# Substitutions in a minibinder designed against a DUF6841 domain-containing protein

The starting design was a 63-residue minibinder that laid two helices against a DUF6841 domain-containing protein from Propionibacteriaceae. All structures and changes in binding described here came from computation, and none was verified experimentally.

Target sequence: MTFENAEIYGHLSTHAAALESFDAERATELYGIPATILTDESTSVAQTRDELVTLLARTFDKLQRLGLGSVGSELLEVSPLSERLARVRVRWIYHDKNGTVITAISYIYVVRRDDNGVLRAYVALPLEENDKLARSAKRRGISFAD

Starting design: GYDEERRRLYGVQLRASRRFLRAFLALMAAQAARTATEEARDEVERLLRIYMRREHRYLRHVM

Backbone model:
Amino acid sequence: MTFENAEIYGHLSTHAAALESFDAERATELYGIPATILTDESTSVAQTRDELVTLLARTFDKLQRLGLGSVGSELLEVSPLSERLARVRVRWIYHDKNGTVITAISYIYVVRRDDNGVLRAYVALPLEENDKLARSAKRRGISFAD
Amino acid sequence: GYDEERRRLYGVQLRASRRFLRAFLALMAAQAARTATEEARDEVERLLRIYMRREHRYLRHVM
């Protein structure tokens, strides 16, 4: 019994609260260092928490411009890979301040429990995130600044 | 909006989510202080079940 749903949901809810306050520094607490973020378009490795803050802040800025009000999560899968490693599939649901769904984005995480029992994600796969955020911006008539 | 049920379900799931988070953070703090109780763990599990039910109902409405 190494990966309980309540523990995982607790970490997801903590991360959601960080997104809702656009607090990229607090959001890095979900991640271990080095953190690897992979998409179809890019590979990114944060060697420090400051680097990770920079990466997360870009997404947070887009969500803020889209009018993010709250963040829900749906835990789709927890697949233990070993005693200390698991693959976790999450659907992040982003709502505006009126409770209308902006978009939902699936993430795959590889999480690791360290020697102190702390669970963190060392790999994140944001699936179709850029496409979904771009489509949401188009529907709302907004442009992301470069 | 025009969808009062969506707004109601959204508010209900949001409140359940926040209650769960508060209880979870309290449990983590108690575990760190080695004062965590079975009652606190049970409360986190109870609030999680409520949050999951409310989120599922909301998502079926909007997704």
């Amino acid at each position: 019994m190494t990966f309980e749903n309540a523990e995982i949901y607790g970490h997801l809810s903590t991360h959601a609260a960080a997104l809702e306050s656009f607090d990229a520094e607090r959001a890095t607490e979900l991640y271990g260092i080095p953190a690897t973020i992979l998409t179809d378009e890019s590979t990114s490795v944060a060697q420090t928490r400051d680097e990770l803050v920079t990466l997360l802040a870009r997404t947070f800025d887009k969500l803020q411009r889209l009018g993010l009000g709250s963040v829900g999560s749906e835990l789709l899968e927890v697949s233990p890979l070993s005693e200390r490693l698991a693959r976790v599939r999450v659907r992040w649901i982003y709502h505006d301040k009126n409770g209308t769904v902006i978009t939902a984005i699936s993430y795959i995480y590889v999480v690791r429990r360290d020697d102190n029992g702390v669970l963190r994600a060392y790999v994140a796969l944001p699936l179709e995130e850029n496409d979904k955020l771009a489509r949401s911006a188009k529907r709302r008539g907004i442009s992301f600044a470069d | 909006g025009y969808d009062e049920e969506r707004r109601r379900l959204y508010g209900v799931q949001l409140r359940a989510s926040r209650r769960f988070l508060r209880a979870f953070l309290a449990l983590m703090a108690a575990q760190a202080a080695r004062t965590a109780t079975e009652e606190a763990r049970d409360e986190v599990e109870r609030l999680l079940r409520i949050y999951m039910r409310r989120e599922h109902r909301y998502l079926r409405h909007v997704m």

On binder helix 1, Phe20, Leu21 and Phe24 covered a target helix between Tyr9 and Thr14, and Arg18 formed a salt bridge with target Glu20. Binder Arg6 and Tyr10 reached the target loop around Asn98 and Gly99. On helix 2, Leu48 and Met52 rested against target Tyr9, while Glu55, Tyr58 and Leu59 met the target strands bearing Ser73, Glu74, Ile93 and His95.

Each mutant carried one binder substitution and was compared with its parent, the best design up to that point.

## 1. Met52 to Trp

Changing Met52 to Trp on helix 2 was computed to be strongly unfavorable. The methionine had lain against target Tyr9, whereas the mutant could not be placed on the target with confidence. A rigid indole may have been too bulky for a space that suited a flexible chain.

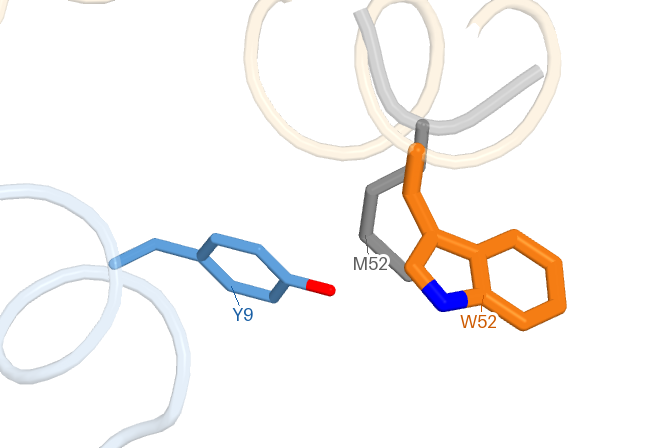
Met52 to Trp beside target Tyr9, with the old side chain in gray, the new one in orange and the target in blue. Here and below, any dashes link polar atoms that lie close in one sampled model; the text follows the consensus of the predictions, so the two can differ.

## 2. Tyr10 to Ser

Predicted binding was much weaker after Tyr10 to Ser on helix 1. The tyrosine had hydrogen-bonded to target Ser70 and touched His95 and Gly99. Serine retained a hydroxyl but probably lacked the reach to use it, and no reliable binding mode emerged.

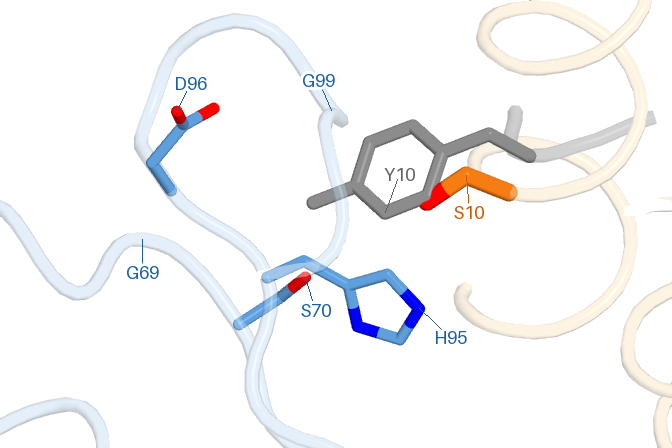
Tyr10 to Ser with target Ser70, His95 and Gly99.

## 3. Leu59 to Ala

With Leu59 to Ala on helix 2, the modelled interface deteriorated sharply. Leucine had covered Glu74 and Ile93 on the target strands. A methyl group presumably left that surface unfilled, and the position of the mutant became uncertain.

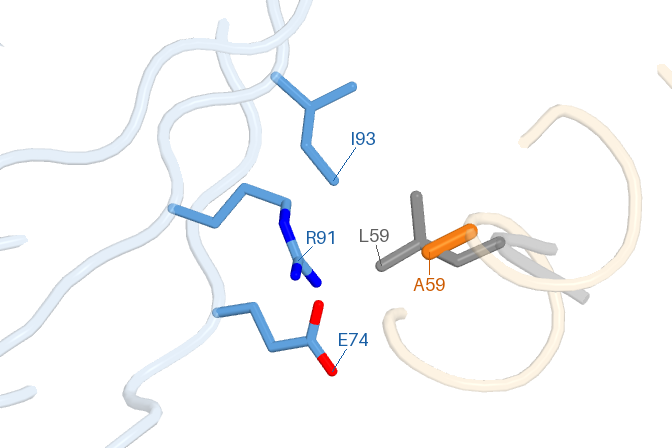
Leu59 to Ala near target Glu74, Arg91 and Ile93.

## 4. Tyr58 to Gly

The Tyr58 to Gly mutant was expected to be a far weaker binder. This helix 2 tyrosine had leaned on target His95 and hydrogen-bonded to the Gly99 backbone. Glycine could supply neither interaction and may also have loosened the helix; no dependable complex was obtained.

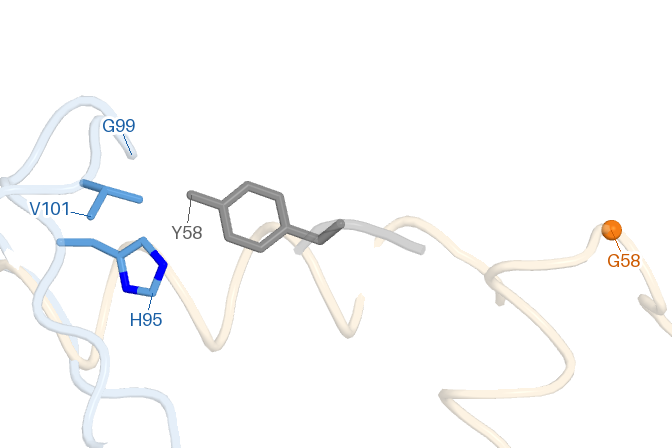
Tyr58 to Gly, overlaid on the parent's pose, with target His95, Gly99 and Val101.

## 5. Tyr51 to Asp

Tyr51 to Asp, on helix 2, was markedly inferior by the score. The tyrosine had only grazed target Tyr9, Ser13, Gly72 and Ser73, yet the mutant had no convincing placement. Such light contacts did not explain the loss, although burying a carboxylate there could have been costly.

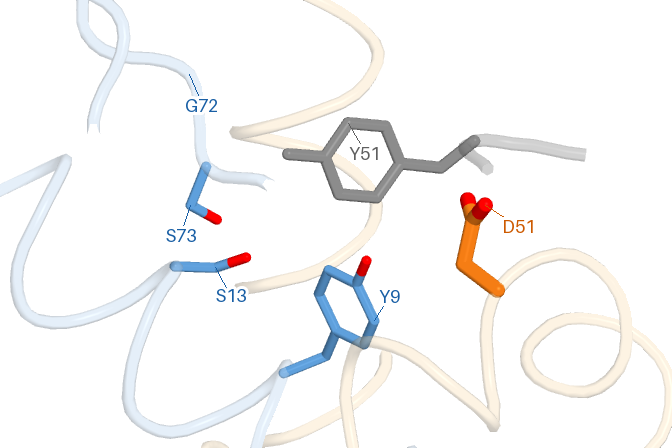
Tyr51 to Asp, overlaid on the parent's pose, with target Tyr9, Ser13, Gly72 and Ser73.

## 6. Arg6 to Leu

Predicted binding was essentially unchanged by Arg6 to Leu on helix 1. Arginine had hydrogen-bonded to the backbone of target Asn98, while leucine made no persistent contact. The salt bridge from binder Arg18 to target Glu20 also disappeared, suggesting that neither interaction contributed much. The starting design remained the parent.

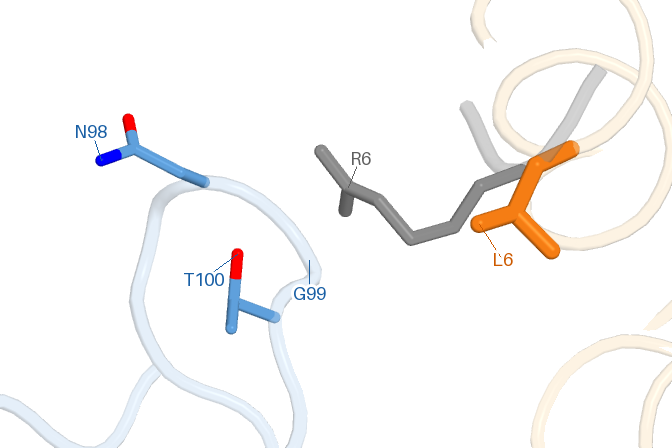
Arg6 to Leu near target Asn98, Gly99 and Thr100.

## 7. Leu59 to Phe

Replacing Leu59 with Phe was computed to be unfavorable, though less so than alanine had been. The leucine's fit against target Glu74 and Ile93 gave way to an uncertain binding mode. With both a smaller and a larger side chain faring worse, this site appeared to select for shape as well as hydrophobicity.

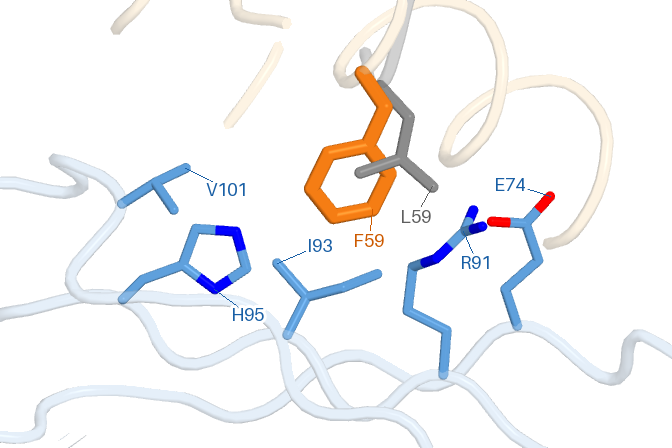
Leu59 to Phe with target Glu74, Arg91, Ile93, His95 and Val101.

## 8. Phe20 to Asn

The modelled interface deteriorated greatly with Phe20 to Asn on helix 1. The ring had lain across target Tyr9, Gly10 and Ser13, where the missing side chain of glycine leaves room for close approach. A short, polar amide probably could not cover this patch, and the mutant was not reliably positioned.

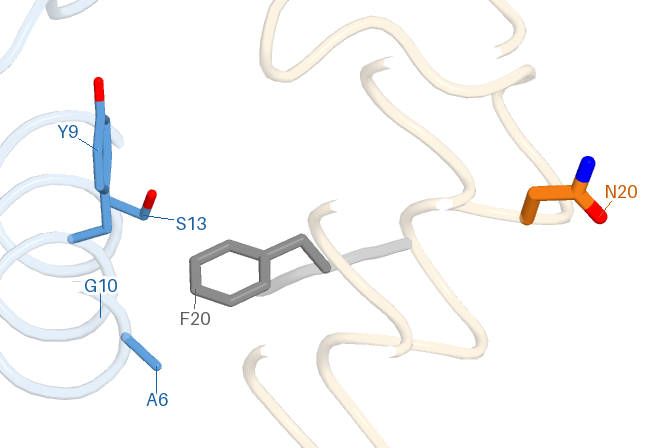
Phe20 to Asn, overlaid on the parent's pose, with target Ala6, Tyr9, Gly10 and Ser13.

## 9. Glu45 to Leu

Glu45 to Leu, on helix 2, gave a mutant expected to be a weaker binder. The glutamate had merely brushed target Ala6, but with leucine the complex could not be modelled confidently. The contacts offered no clear reason.

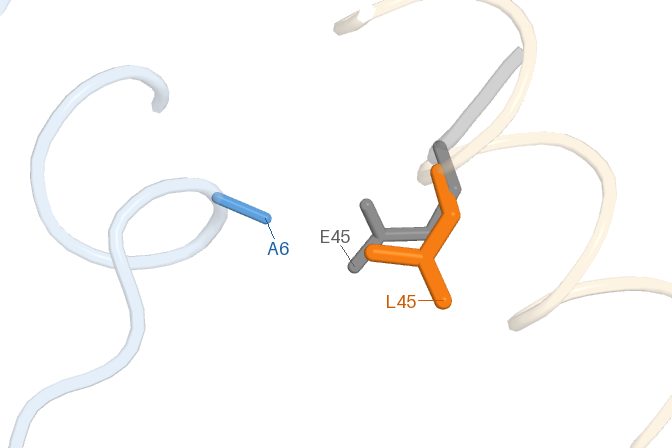
Glu45 to Leu beside target Ala6.

## 10. Leu48 to Asn

Predicted binding was much stronger with Leu48 to Asn on helix 2. Asparagine sat against target Ala6 and Tyr9 just as leucine had, and binder Phe24 gained contact with target His11. The smaller, polar residue may have let the helices settle more closely, although the contacts changed too little to establish this. The mutant became the parent.

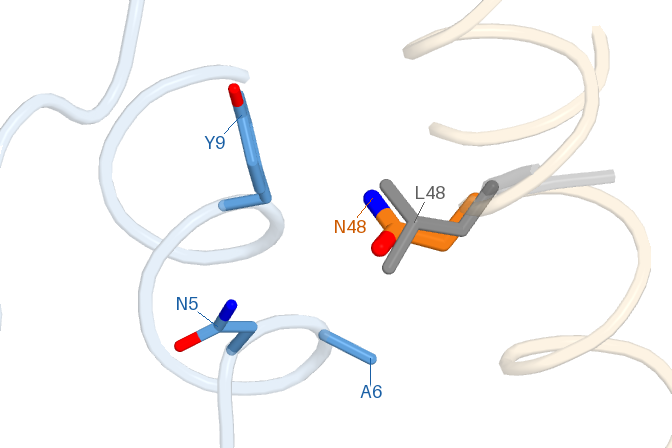
Leu48 to Asn with target Asn5, Ala6 and Tyr9.

## 11. Tyr58 to Arg

The substitution Tyr58 to Arg was computed to be highly unfavorable. In the new parent, the tyrosine both rested on and hydrogen-bonded to target His95, and still bonded to the Gly99 backbone. Arginine, like glycine, yielded no trustworthy placement, suggesting that length and hydrogen-bond donors could not replace the phenol ring.

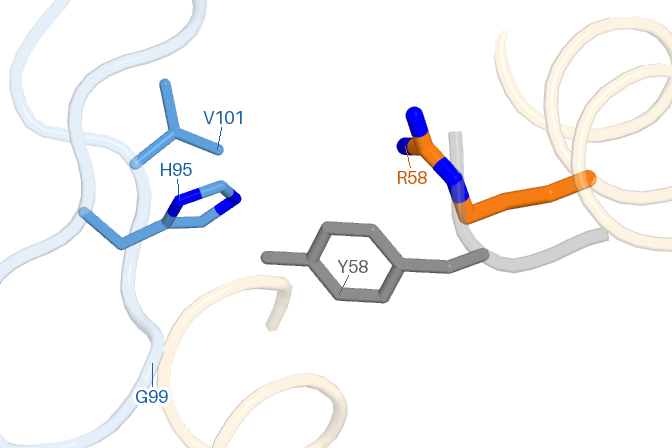
Tyr58 to Arg, overlaid on the parent's pose, with target His95, Gly99 and Val101.

## 12. Glu55 to Tyr

The modelled interface improved with Glu55 to Tyr on helix 2. Glutamate had hydrogen-bonded to the backbone of target Ser73; tyrosine instead covered Gly72, Ile93 and His95 and hydrogen-bonded to His95. Binder Tyr10 and His56 gained packing against target Ser70 and Glu74, respectively, while binder Arg6 lost a bond to the Gly99 backbone. A ring with a polar tip probably suited this partly nonpolar strand surface better than a carboxylate. Tyr55 was carried forward alongside Asn48.

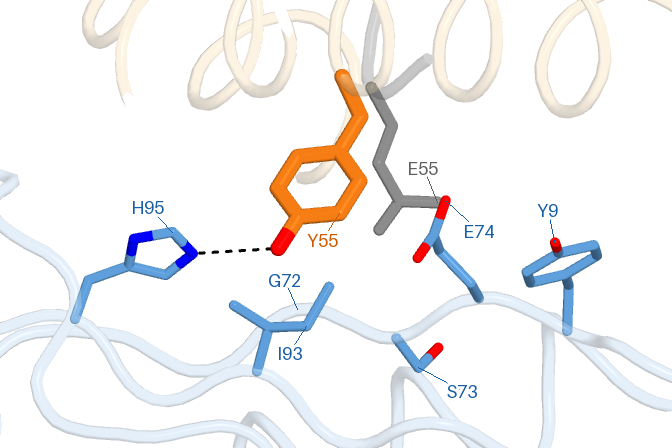
Glu55 to Tyr with target Gly72, Ser73, Ile93 and His95.

## 13. Met52 to Arg

The Met52 to Arg mutant was superior by the score. Arginine preserved the packing against target Tyr9 and added hydrogen bonds to that residue and to the Ser73 backbone, the former partner of binder Glu55. Linking the target's helix and strand apparently outweighed losses elsewhere: binder Tyr10 and Tyr58 no longer hydrogen-bonded to target Ser70 and His95, respectively, and binder His56 left Glu74. Arg52 joined Asn48 and Tyr55 in the parent.

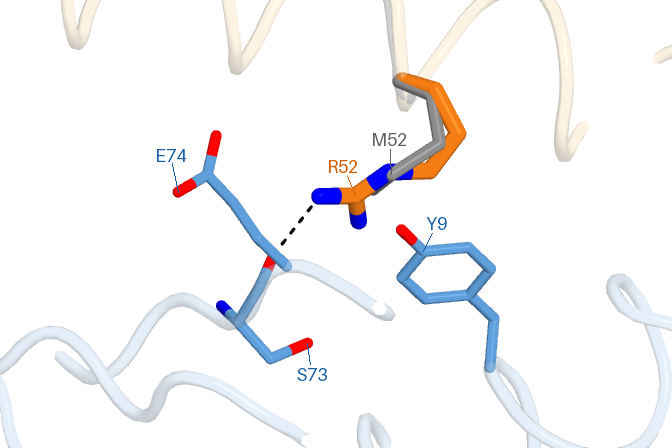
Met52 to Arg with target Tyr9, Ser73 and Glu74.

## 14. Arg52 to Phe

Arg52 to Phe made predicted binding far weaker. Phenylalanine scarcely reached target Tyr9 and could not reproduce the hydrogen bonds to Tyr9 and Ser73. New contacts from binder Tyr10 to target Ser70 and Gly99, and from binder His56 to Glu74, did not compensate. Together with the tryptophan mutant, this suggested that rigid aromatic groups fitted the site poorly.

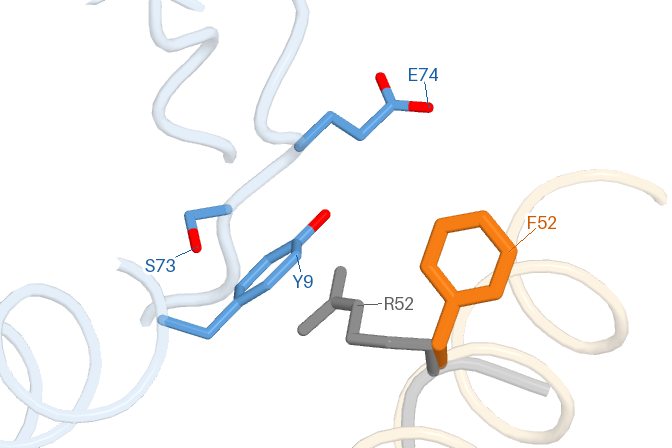
Arg52 to Phe with target Tyr9, Ser73 and Glu74.

## 15. Arg52 to Gln

With Arg52 to Gln, the mutant was inferior by the score, though less severely than with phenylalanine. Glutamine kept both the packing and the hydrogen bond with target Tyr9 but lost the bond to the Ser73 backbone. Binder Arg6 gained a bond to target Thr100, and binder Tyr10 engaged Ser70 and Gly99. Arginine's advantage probably lay in its longer reach, or in its charge near target Glu74.

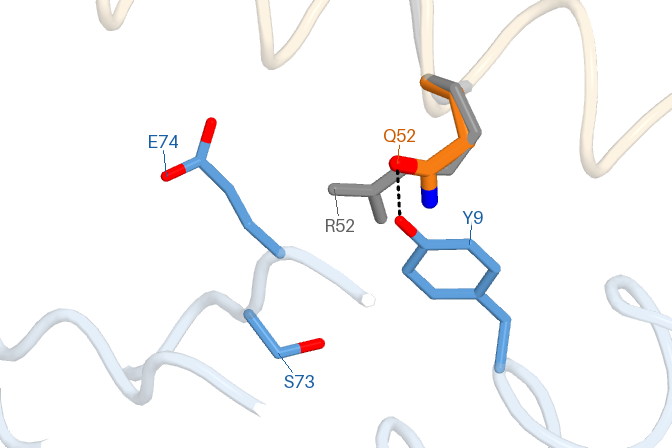
Arg52 to Gln with target Tyr9, Ser73 and Glu74.

## 16. Phe20 to His

Exchanging Phe20 for His was computed to be very unfavorable. Histidine still met target Tyr9 but lost Gly10 and Ser13, and binder Phe24 lost target Glu7. Binder Tyr10 and Tyr58 regained contacts, and binder Glu45 no longer lay near the like-charged target Glu4, but these changes were insufficient. As with asparagine, a smaller, more polar group seemed unable to cover the target helix.

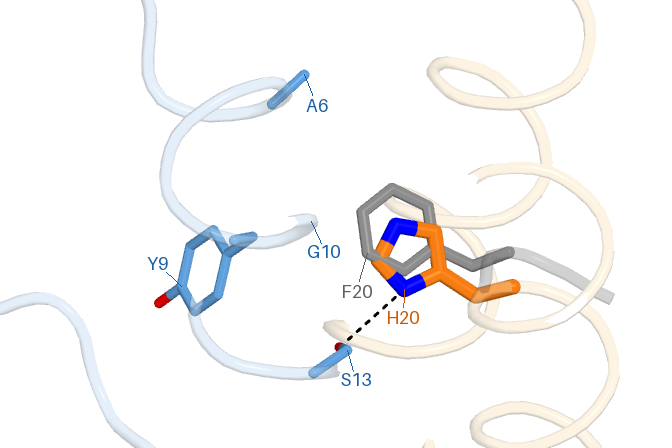
Phe20 to His with target Ala6, Tyr9, Gly10 and Ser13.

## 17. His61 to Leu

The modelled interface was neither better nor worse after His61 to Leu on helix 2. Neither side chain touched the target consistently, as expected of a position outside the binding site. Binder Tyr10 recovered its hydrogen bond to target Ser70 without evident benefit, and the parent was retained.

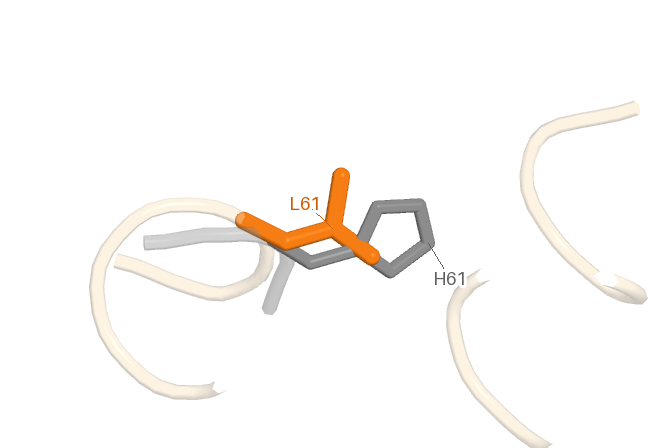
His61 to Leu, with no target residue near enough to be drawn.

## 18. Phe24 to Trp

The Phe24 to Trp mutant was expected to bind about as well as the parent. On helix 1, tryptophan maintained the packing against target Glu7, Gly10 and His11 and added hydrogen bonds to Thr14 and the Gly10 backbone. Binder Tyr10 also gained contacts with target Ser70, His95 and Gly99. The site evidently had room for a larger ring, but the new bonds may only have replaced bonds to water. Phe24 was kept.

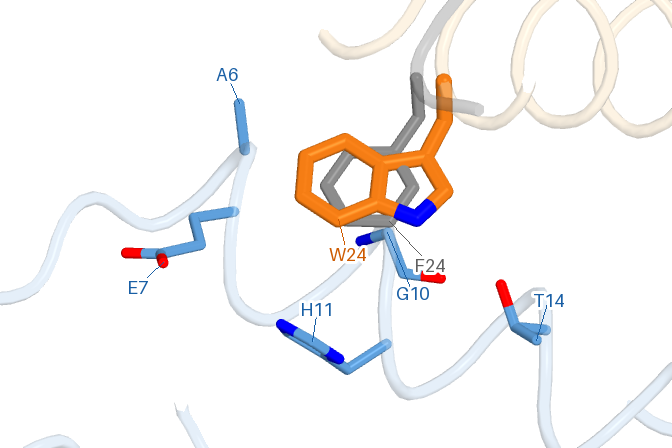
Phe24 to Trp with target Glu7, Gly10, His11 and Thr14.

## The final design and the preferences of the target

The best design was mutant 13, which combined Leu48 to Asn, Glu55 to Tyr and Met52 to Arg. Its interface was modelled with confidence, and its predicted binding was much stronger than that of the starting design.

Final design: GYDEERRRLYGVQLRASRRFLRAFLALMAAQAARTATEEARDEVERLNRIYRRRYHRYLRHVM

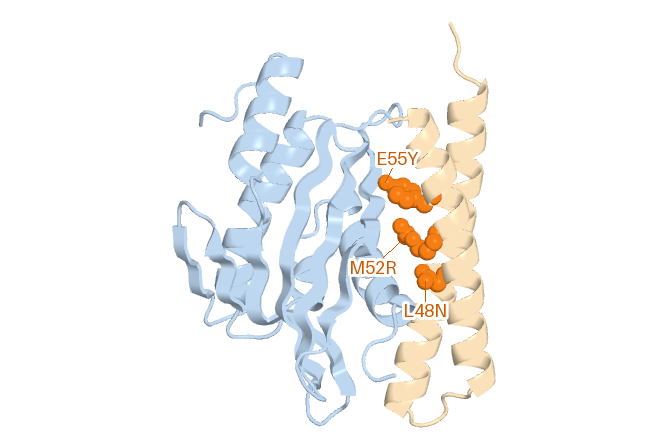
The final complex, with the target in pale blue, the binder in pale orange and the side chains that differ from the start as orange spheres.

Along the target helix, the predictions favored a nonpolar aromatic ring at binder position 20 and either Phe or Trp at 24, with the untested Leu21 alongside. Around target Tyr9, they favored the small, polar Asn at binder position 48 and a long, flexible donor at 52, where Arg also reached the Ser73 backbone. Over target Ile93 and His95, they favored tyrosines at binder positions 55 and 58, each combining ring packing with hydrogen bonding, and the medium-sized aliphatic Leu at 59.

The predictions argued against aromatic residues at binder position 52, smaller polar residues at 20, loss of the ring at 58, and either shrinking or enlarging Leu59. They also favored keeping binder Tyr10, Glu45 and Tyr51, each tested once in the starting design, even though their final contacts did not show why and Glu45 lay near target Glu4. Binder positions 6 and 61 tolerated leucine. Overall, they favored side chains that closely fitted the target's helix and strands, while extra hydrogen bonds alone did not assure a gain.